Engineer: An arginine on an exposed strand marks this site, offering a binder both its backbone and its charged side chain. The target is the dTTP/UTP pyrophosphatase from Aquificota, and the binder is a 75-residue minibinder.

Target sequence: MLLMEVILASSSPRRRQILNLIGLKDFKVVPPKGREVKVRKPSDVRKNALLKGESVLKELPKAGKYLVIASDTAVFINGRFLGKPSSPQEAREMLKTLSGNWHTVYTSIGVFLKEGSRVRKKLILDRARVKFKKLSDGEMDWYISTGEPLDKAGAYGIQGYGAIFVEKIVGDYFTVMGMSPNKLYGLLVELLGEERVLKLLNG

Starting binder: GRRRIRFEQEGDGETVVREVEYDEEDADSEEVRAAVRAVKREFDERANEIAERLEADEDGPDEVEVDVTITNTPV

Structure prediction before any mutation:
């Protein structure tokens, strides 16, 4: 209740921005630890969100109430997942693959409530479909020069410079950005009830 | 005294329950750890099967949810 600590198990500035946007501002950031699995199938996205949340949860004191939020996001096109590019050249190859095509973004959100001897874990895996405009060589060169693609799955970020490439989204924009506030809210209400969640959002 | 770890997984409209009972003095034993790992493995496999439906069905729902509750109580 008054002593519940909210923790975001993510280093992502975008996920912090999403929490702030919906009014959830009283939380700590604790970077997740341990190794993630390479994403080869949608269930691996869920597994990574689970691993991130558990890595933080297991370091928490036995006493107290804690709410841990974790997420993972992956880009899927032509039957394969695109990771983070290892070089500007690989970033360009990913952008060429995405250019003029539809792709799918999978995001998993995990919420973990620890209170005494009880632990409740809720994980959701969702997807959104994104259409890129056809990219010119100049646009790809410019975008790579910003540095924005180099730390992002699929070599782009929808919330930044890469926004100019997105022609259409089917699904939740925030799923593409990295964590849907609609889905997060639903999981939180299931754990805490609407009244407590709305108080948590400073609403 | 004796304790019970109850694992409950909800997903795909079904609930699966598993329990591990142990004496408190044996809480850190390999036998208890192995039993807990076996439940977690089973639940991970079921969660993976449920999640594969997102990939297989382009016209199906765009989300799946799998939930786990873990409670440790005296017997």
């Amino acid at each position: 209740m008054l002593l519940m600590e909210v923790i975001l198990a993510s280093s992502s500035p975008r996920r912090r921005q999403i929490l702030n946007l919906i009014g959830l501002k009283d939380f700590k950031v604790v970077p997740p630890k341990g190794r993630e699995v390479k994403v080869r199938k949608p269930s691996d996205v869920r597994k990574n969100a689970l691993l991130k949340g558990e890595s933080v949860l297991k370091e928490l004191p036995k006493a107290g109430k804690y709410l841990v939020i974790a997420s993972d996001t992956a880009v899927f096109i032509n039957g394969r997942f695109l990771g983070k590019p290892s070089s500007p050249q690989e970033a360009r190859e990913m952008l060429k693959t995405l250019s003029g095509n539809w792709h799918t973004v999978y995001t998993s959100i995990g919420v973990f409530l620890k209170e005494g001897s009880r632990v409740r874990k809720k994980l959701i895996l969702d997807r959104a479909r994104v259409k890129f405009k056809k990219l010119s060589d100049g646009e790809m060169d410019w975008y790579i020069s910003t540095g924005e693609p180099l730390d992002k799955a699929g070599a782009y970020g929808i919330q930044g410079y890469g926004a100019i490439f997105v022609e259409k989204i089917v699904g939740d924009y925030f799923t593409v950005m990295g964590m849907s506030p609609n889905k997060l809210y639903g999981l939180l209400v299931e754990l805490l009830g609407e009244e407590r969640v709305l108080k948590l959002l400073n609403g | 005294g004796r304790r019970r770890i109850r694992f409950e997984q909800e997903g795909d409209g079904e609930t699966v329950v598993r329990e591990v009972e142990y004496d408190e003095e044996d809480a850190d034993s390999e036998e208890v750890r192995a039993a807990v790992r076996a439940v977690k493995r089973e639940f991970d496999e079921r969660a993976n099967e449920i999640a594969e439906r997102l990939e297989a069905d382009e016209d199906g729902p765009d989300e799946v949810e799998v939930d786990v509750t873990i409670t440790n109580t005296p017997v």

How do the two meet?

Analyst: All structures and outcomes here are predictions, untested by experiment. The binder's third strand and the loop before it pair, backbone to backbone, with the target stretch from S117 to that arginine, R127. The binder's first helix lies against target S43 and K47. Each design is made from the best so far, the reference, and compared with it.

Engineer: What does D67->E do on the binder's third strand?

Analyst: Predicted affinity is lower. Binder D67 forms a salt bridge with target K122 and sits near the like-charged target E190. The longer glutamate keeps that bridge and adds one to target R120. Elsewhere, binder E52 gains a bridge to target K41, while binder E63 comes near the negative charge of target D126. That repulsion may offset the new bridges, but the contacts don't settle it.

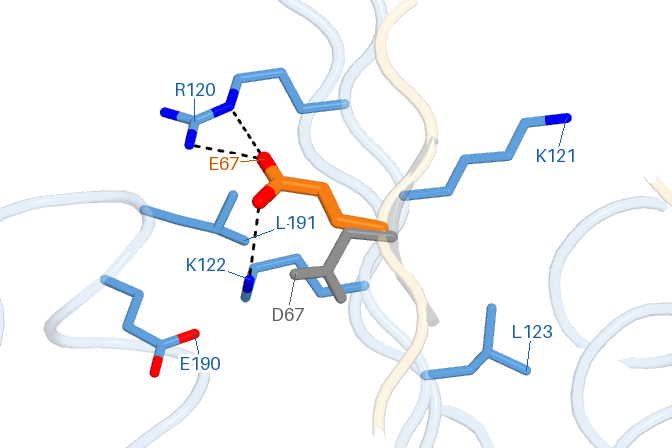
Binder swap D67->E, with the old side chain gray, the new one orange, and target residues including R120, K122 and E190 blue. Throughout, dashed lines are the polar contacts of just the one model drawn; some don't hold up in repeat predictions, and the text doesn't count them.

Engineer: And T69->I, further along the strand?

Analyst: This is a predicted loss. Threonine and isoleucine both rest against target R120. Binder D67 even gains a salt bridge to R120 and escapes the charge of target E190, so the contacts leave the result unexplained.

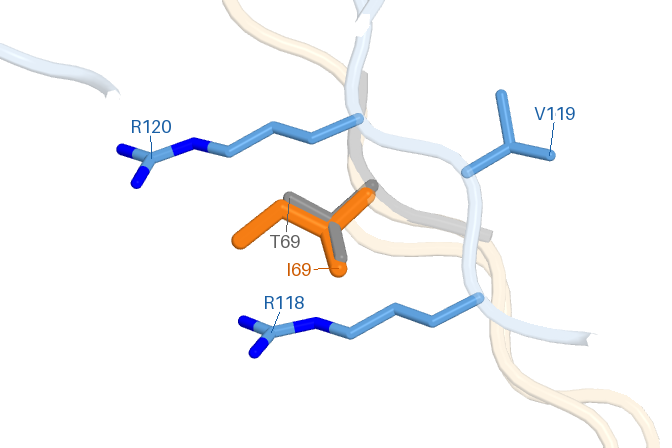
Binder swap T69->I beside target R118, V119 and R120.

Engineer: How does D62->E/E63->P fare, where the binder's loop joins the strand?

Analyst: Predicted affinity is far lower. In the reference, binder D62 pairs with the backbone of target R127 and forms salt bridges with R127 and R129, while binder E63 touches target I124 and D126 and bridges to K183. The new design cannot be placed reliably on the target. Proline lacks an amide hydrogen and restricts the backbone, so it may disrupt the start of the strand, though the two swaps can't be judged separately.

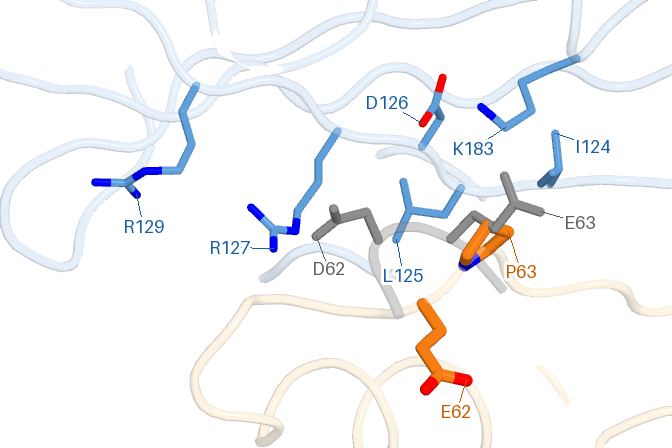
Binder swaps D62->E/E63->P with target I124, D126, R127, R129 and K183.

Engineer: What about L54->E in the binder's loop?

Analyst: It brings a large predicted loss. Binder L54 nestles against target Y106, L125 and D126, and its backbone hydrogen-bonds to target R127. With glutamate, no dependable binding arrangement emerges. A likely reason is that the tyrosine and leucine form a greasy patch, where a carboxylate would shed water for little return.

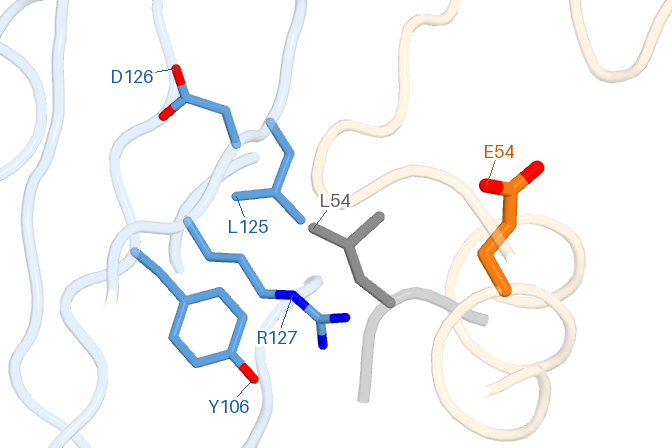
Binder swap L54->E, overlaid on the reference pose, with target Y106, L125, D126 and R127.

Engineer: Back on the strand, what comes of E65->M?

Analyst: Predicted affinity is lower. Binder E65 touches target L187 and lies near the negative E190. Methionine removes that charge pairing and contacts target I124, L187 and E190. More nonpolar contact apparently isn't enough here, perhaps because the neighboring carboxylate favors a polar partner.

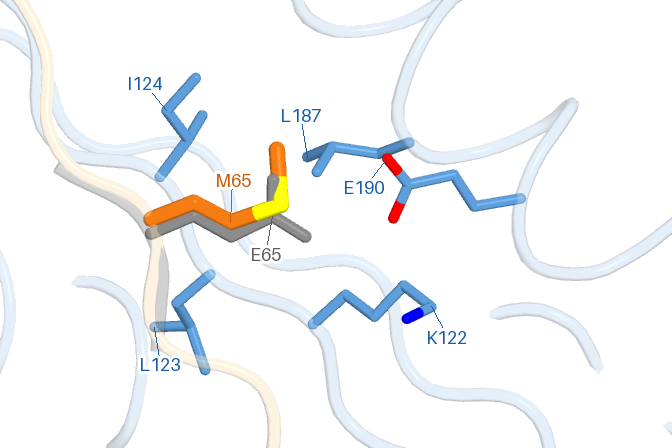
Binder swap E65->M among target K122, I124, L187 and E190.

Engineer: Suppose the swap is D67->S.

Analyst: Predicted affinity is about the same, and the starting design remains the reference. Serine still touches target K122, trading the salt bridge for a hydrogen bond, and puts no negative charge near target E190. The lost attraction and the relieved repulsion may cancel. Together with the glutamate result, this suggests that a short side chain matters more here than charge.

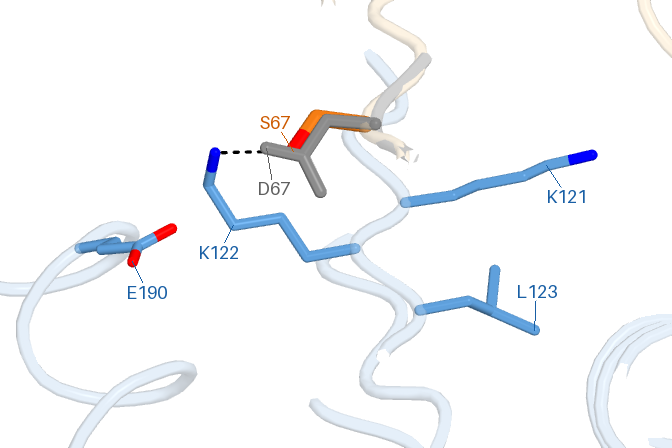
Binder swap D67->S near target K122, L123 and E190.

Engineer: What happens with N48->S/D62->S, one in the binder's first helix and one in its loop?

Analyst: The pair gives a predicted gain. Binder N48 rests on target S43, which serine only grazes. Binder S62 keeps the backbone pairing with target R127 but gives up the aspartate's packing there and its salt bridges to R127 and R129. The backbone of binder V66 gains a hydrogen bond to target R46, while that of binder L54 loses one to target R127. Those salt bridges seem dispensable, and smaller side chains may let the strand settle, but neither swap can take the credit alone. Both carry forward in the new reference.

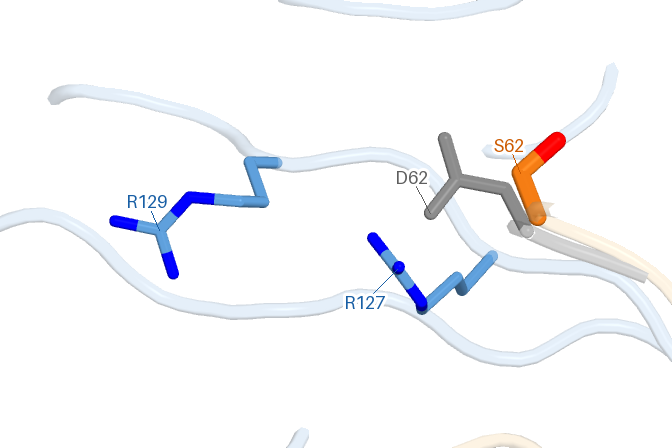
Binder swap D62->S with target R127 and R129.

Engineer: From there, what does E65->Q do?

Analyst: Predicted affinity is higher. In this reference, binder E65 bridges to target K122 and touches L187, but still sits near the like charge of target E190. Glutamine gives up the bridge, keeps the L187 contact and hydrogen-bonds to E190. Methionine also removed the charge, so the benefit plausibly comes from an amide that can donate a hydrogen bond to the carboxylate. Q65 joins the reference.

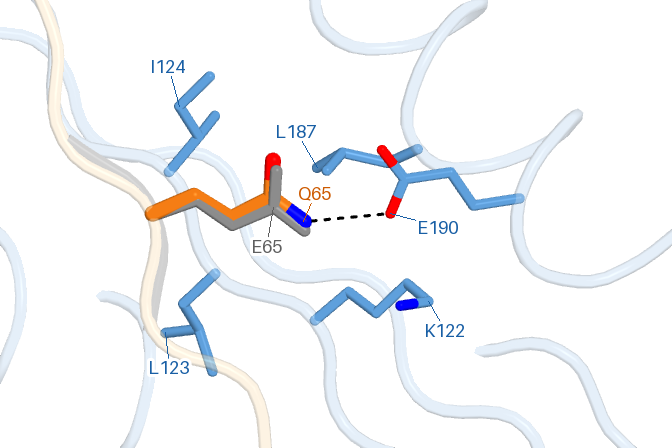
Binder swap E65->Q among target K122, I124, L187 and E190.

Engineer: How about L54->D/T69->M, in the loop and the strand?

Analyst: The predicted loss is large. The binder adopts a different pose. Where binder L54 lay against target Y106, L125, D126 and R127, aspartate merely brushes target S43, and binder residue 69 shifts from target R120 to R118. Either swap could contribute, but the result echoes L54->E and fits a patch that rejects acidic side chains.

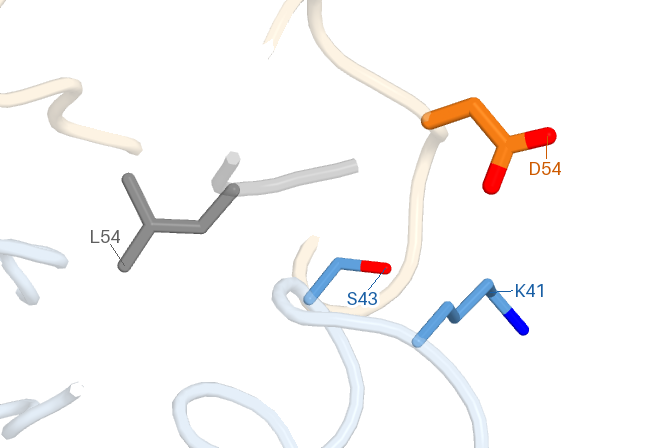
Binder swap L54->D, with the reference binder overlaid on this design's pose, near target K41 and S43.

Engineer: What is the result of V64->L on the strand?

Analyst: Predicted affinity is lower. Both residues pair with the backbone of target L125, but only valine also packs against it. Binder E52 loses its hydrogen bond to the backbone of target S43, while binder A47 and T71 gain contacts with target R46 and R118, respectively. Valine branches close to the backbone and favors strands, so it probably fits this spot better.

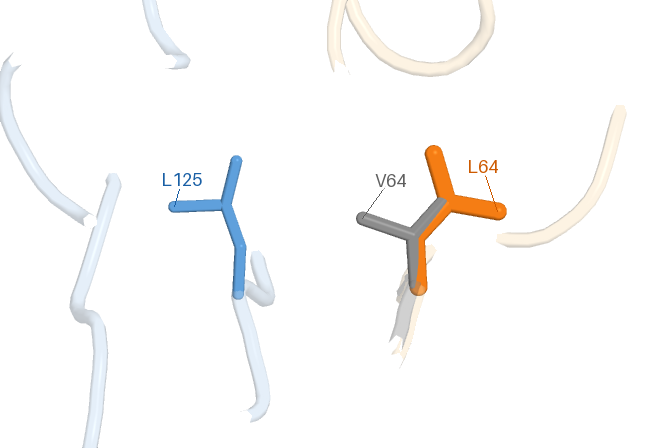
Binder swap V64->L beside target L125.

Engineer: And S62->V in the loop?

Analyst: That is a predicted loss. The backbone pairing with target R127 survives, and binder E55 picks up target P42, but binder E52 loses its contact with target K41 and its hydrogen bonds to S43. The branched side chain may shift the loop and the helix before it.

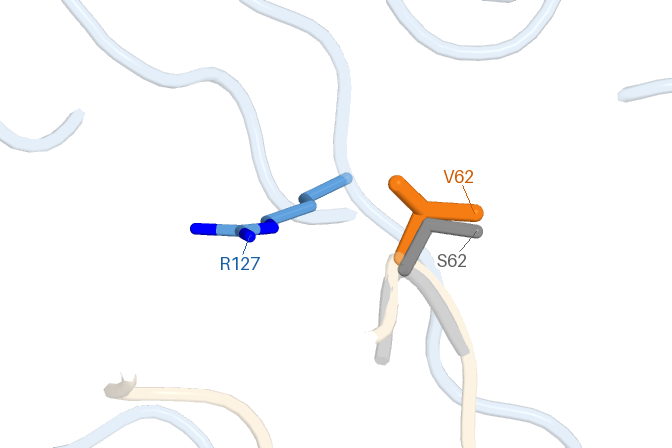
Binder swap S62->V beside target R127.

Engineer: In the same loop, what does A56->G do?

Analyst: Predicted affinity is essentially unchanged, so the reference keeps alanine. Binder A56 only skims target T104, Y106, R127 and R129. With glycine, the backbones of binder residues 56 and 54 both hydrogen-bond to target Y106, while binder L54 loses contact with target D126. Glycine's extra flexibility may cost about what those bonds provide.

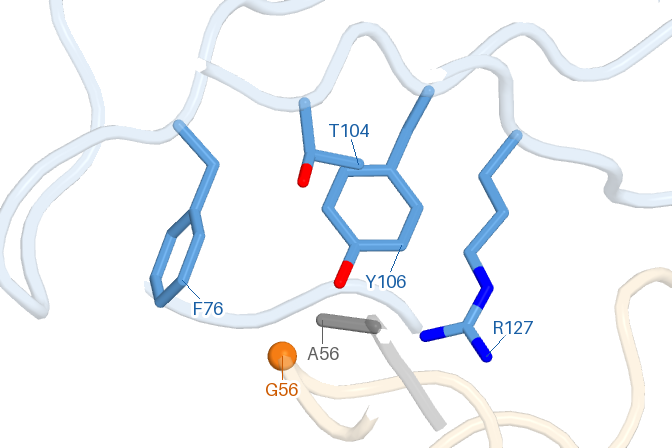
Binder swap A56->G with target F76, T104, Y106 and R127.

Engineer: What about S62->W/E63->I, at the junction of loop and strand?

Analyst: Predicted affinity comes out lower. Tryptophan spreads over target Y106, L125, D126 and R127, but serine's backbone pairing with R127 is gone. Isoleucine still touches target K183, without glutamate's salt bridge or its contacts with target I124 and D126. Binder A47 and E55 gain contacts with target R46 and Y106, respectively, while binder E52 lets go of target K41 and S43. Added bulk seems a poor trade for these polar interactions, though the blame can't be assigned to either swap.

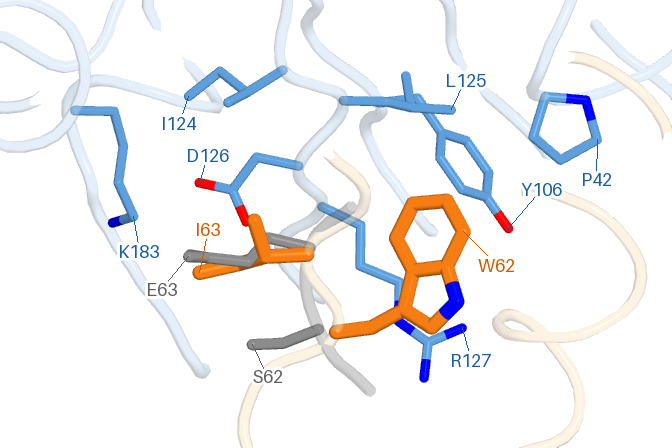
Binder swaps S62->W/E63->I with target Y106, I124, L125, D126, R127 and K183.

Engineer: On the binder's first helix, how does E52->Q fare?

Analyst: Predicted affinity holds about level, and the reference stays. Binder E52 lies against target K41 and S43 and hydrogen-bonds to both the backbone and side chain of S43. Glutamine makes no lasting contact with the target. The contacts don't explain why that costs so little.

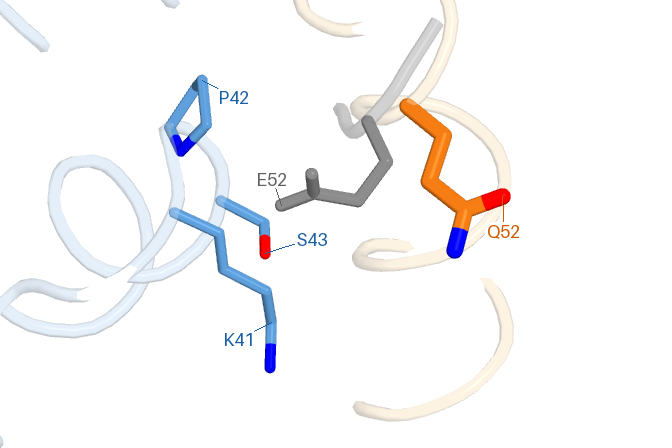
Binder swap E52->Q near target K41, P42 and S43.

Engineer: And E52->D?

Analyst: It yields a predicted gain and becomes the reference. Aspartate keeps the contacts with target K41 and S43, including the hydrogen bonds, and adds a salt bridge to K41. The shorter side chain probably holds its carboxylate where it can serve both residues at the start of the target helix, with less flexibility to lose.

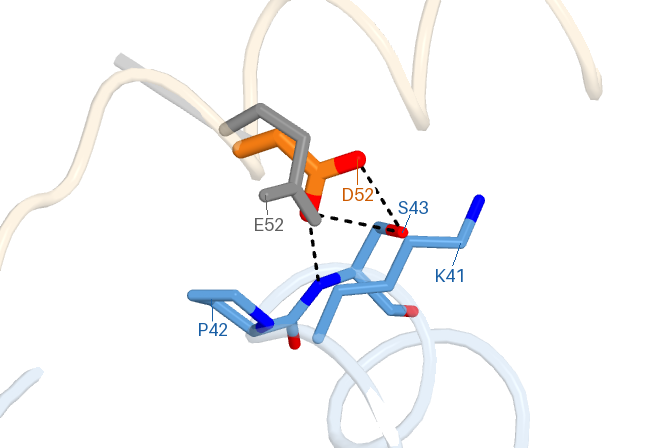
Binder swap E52->D near target K41, P42 and S43.

Engineer: Which design is best overall?

Analyst: The one carrying N48->S/E52->D/D62->S/E65->Q. Its predicted affinity is far higher than the starting binder's, and its interface is modelled with confidence.

Final binder: GRRRIRFEQEGDGETVVREVEYDEEDADSEEVRAAVRAVKREFDERASEIADRLEADEDGPSEVQVDVTITNTPV

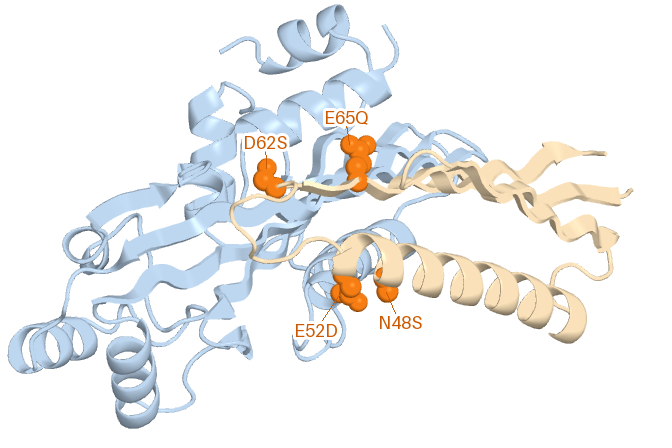
The whole final complex, with the target pale blue, the binder pale orange, and the side chains that differ from the start as orange spheres.

Engineer: So what does this target want from a binder?

Analyst: The predictions favor an unbroken backbone pairing, with binder residues 62, 64, 66, 68, 70 and 72 meeting target R127, L125, L123, K121, V119 and S117. Beside it they favor nonpolar packing, with leucine at binder 54 on target Y106 and L125, and valine at binder 64 on the same L125.

Around that core, they favor well-matched polar side chains on the binder: aspartate at 52 for target K41 and S43, glutamine at 65 for target E190, and a short aspartate or serine at 67 for target K122. Threonine is preferred to isoleucine at binder 69. Serines at binder 48 and 62 help as a pair, and glutamate at binder 63 bridges to target K183, though its value is never isolated.

They disfavor an acid at binder 54, valine at 62, and longer replacements at 64 and 67. Paired swaps also cast doubt on tryptophan at 62 and proline at 63. Extra contacts or salt bridges alone do not reliably raise predicted affinity, so each is best weighed against what it displaces.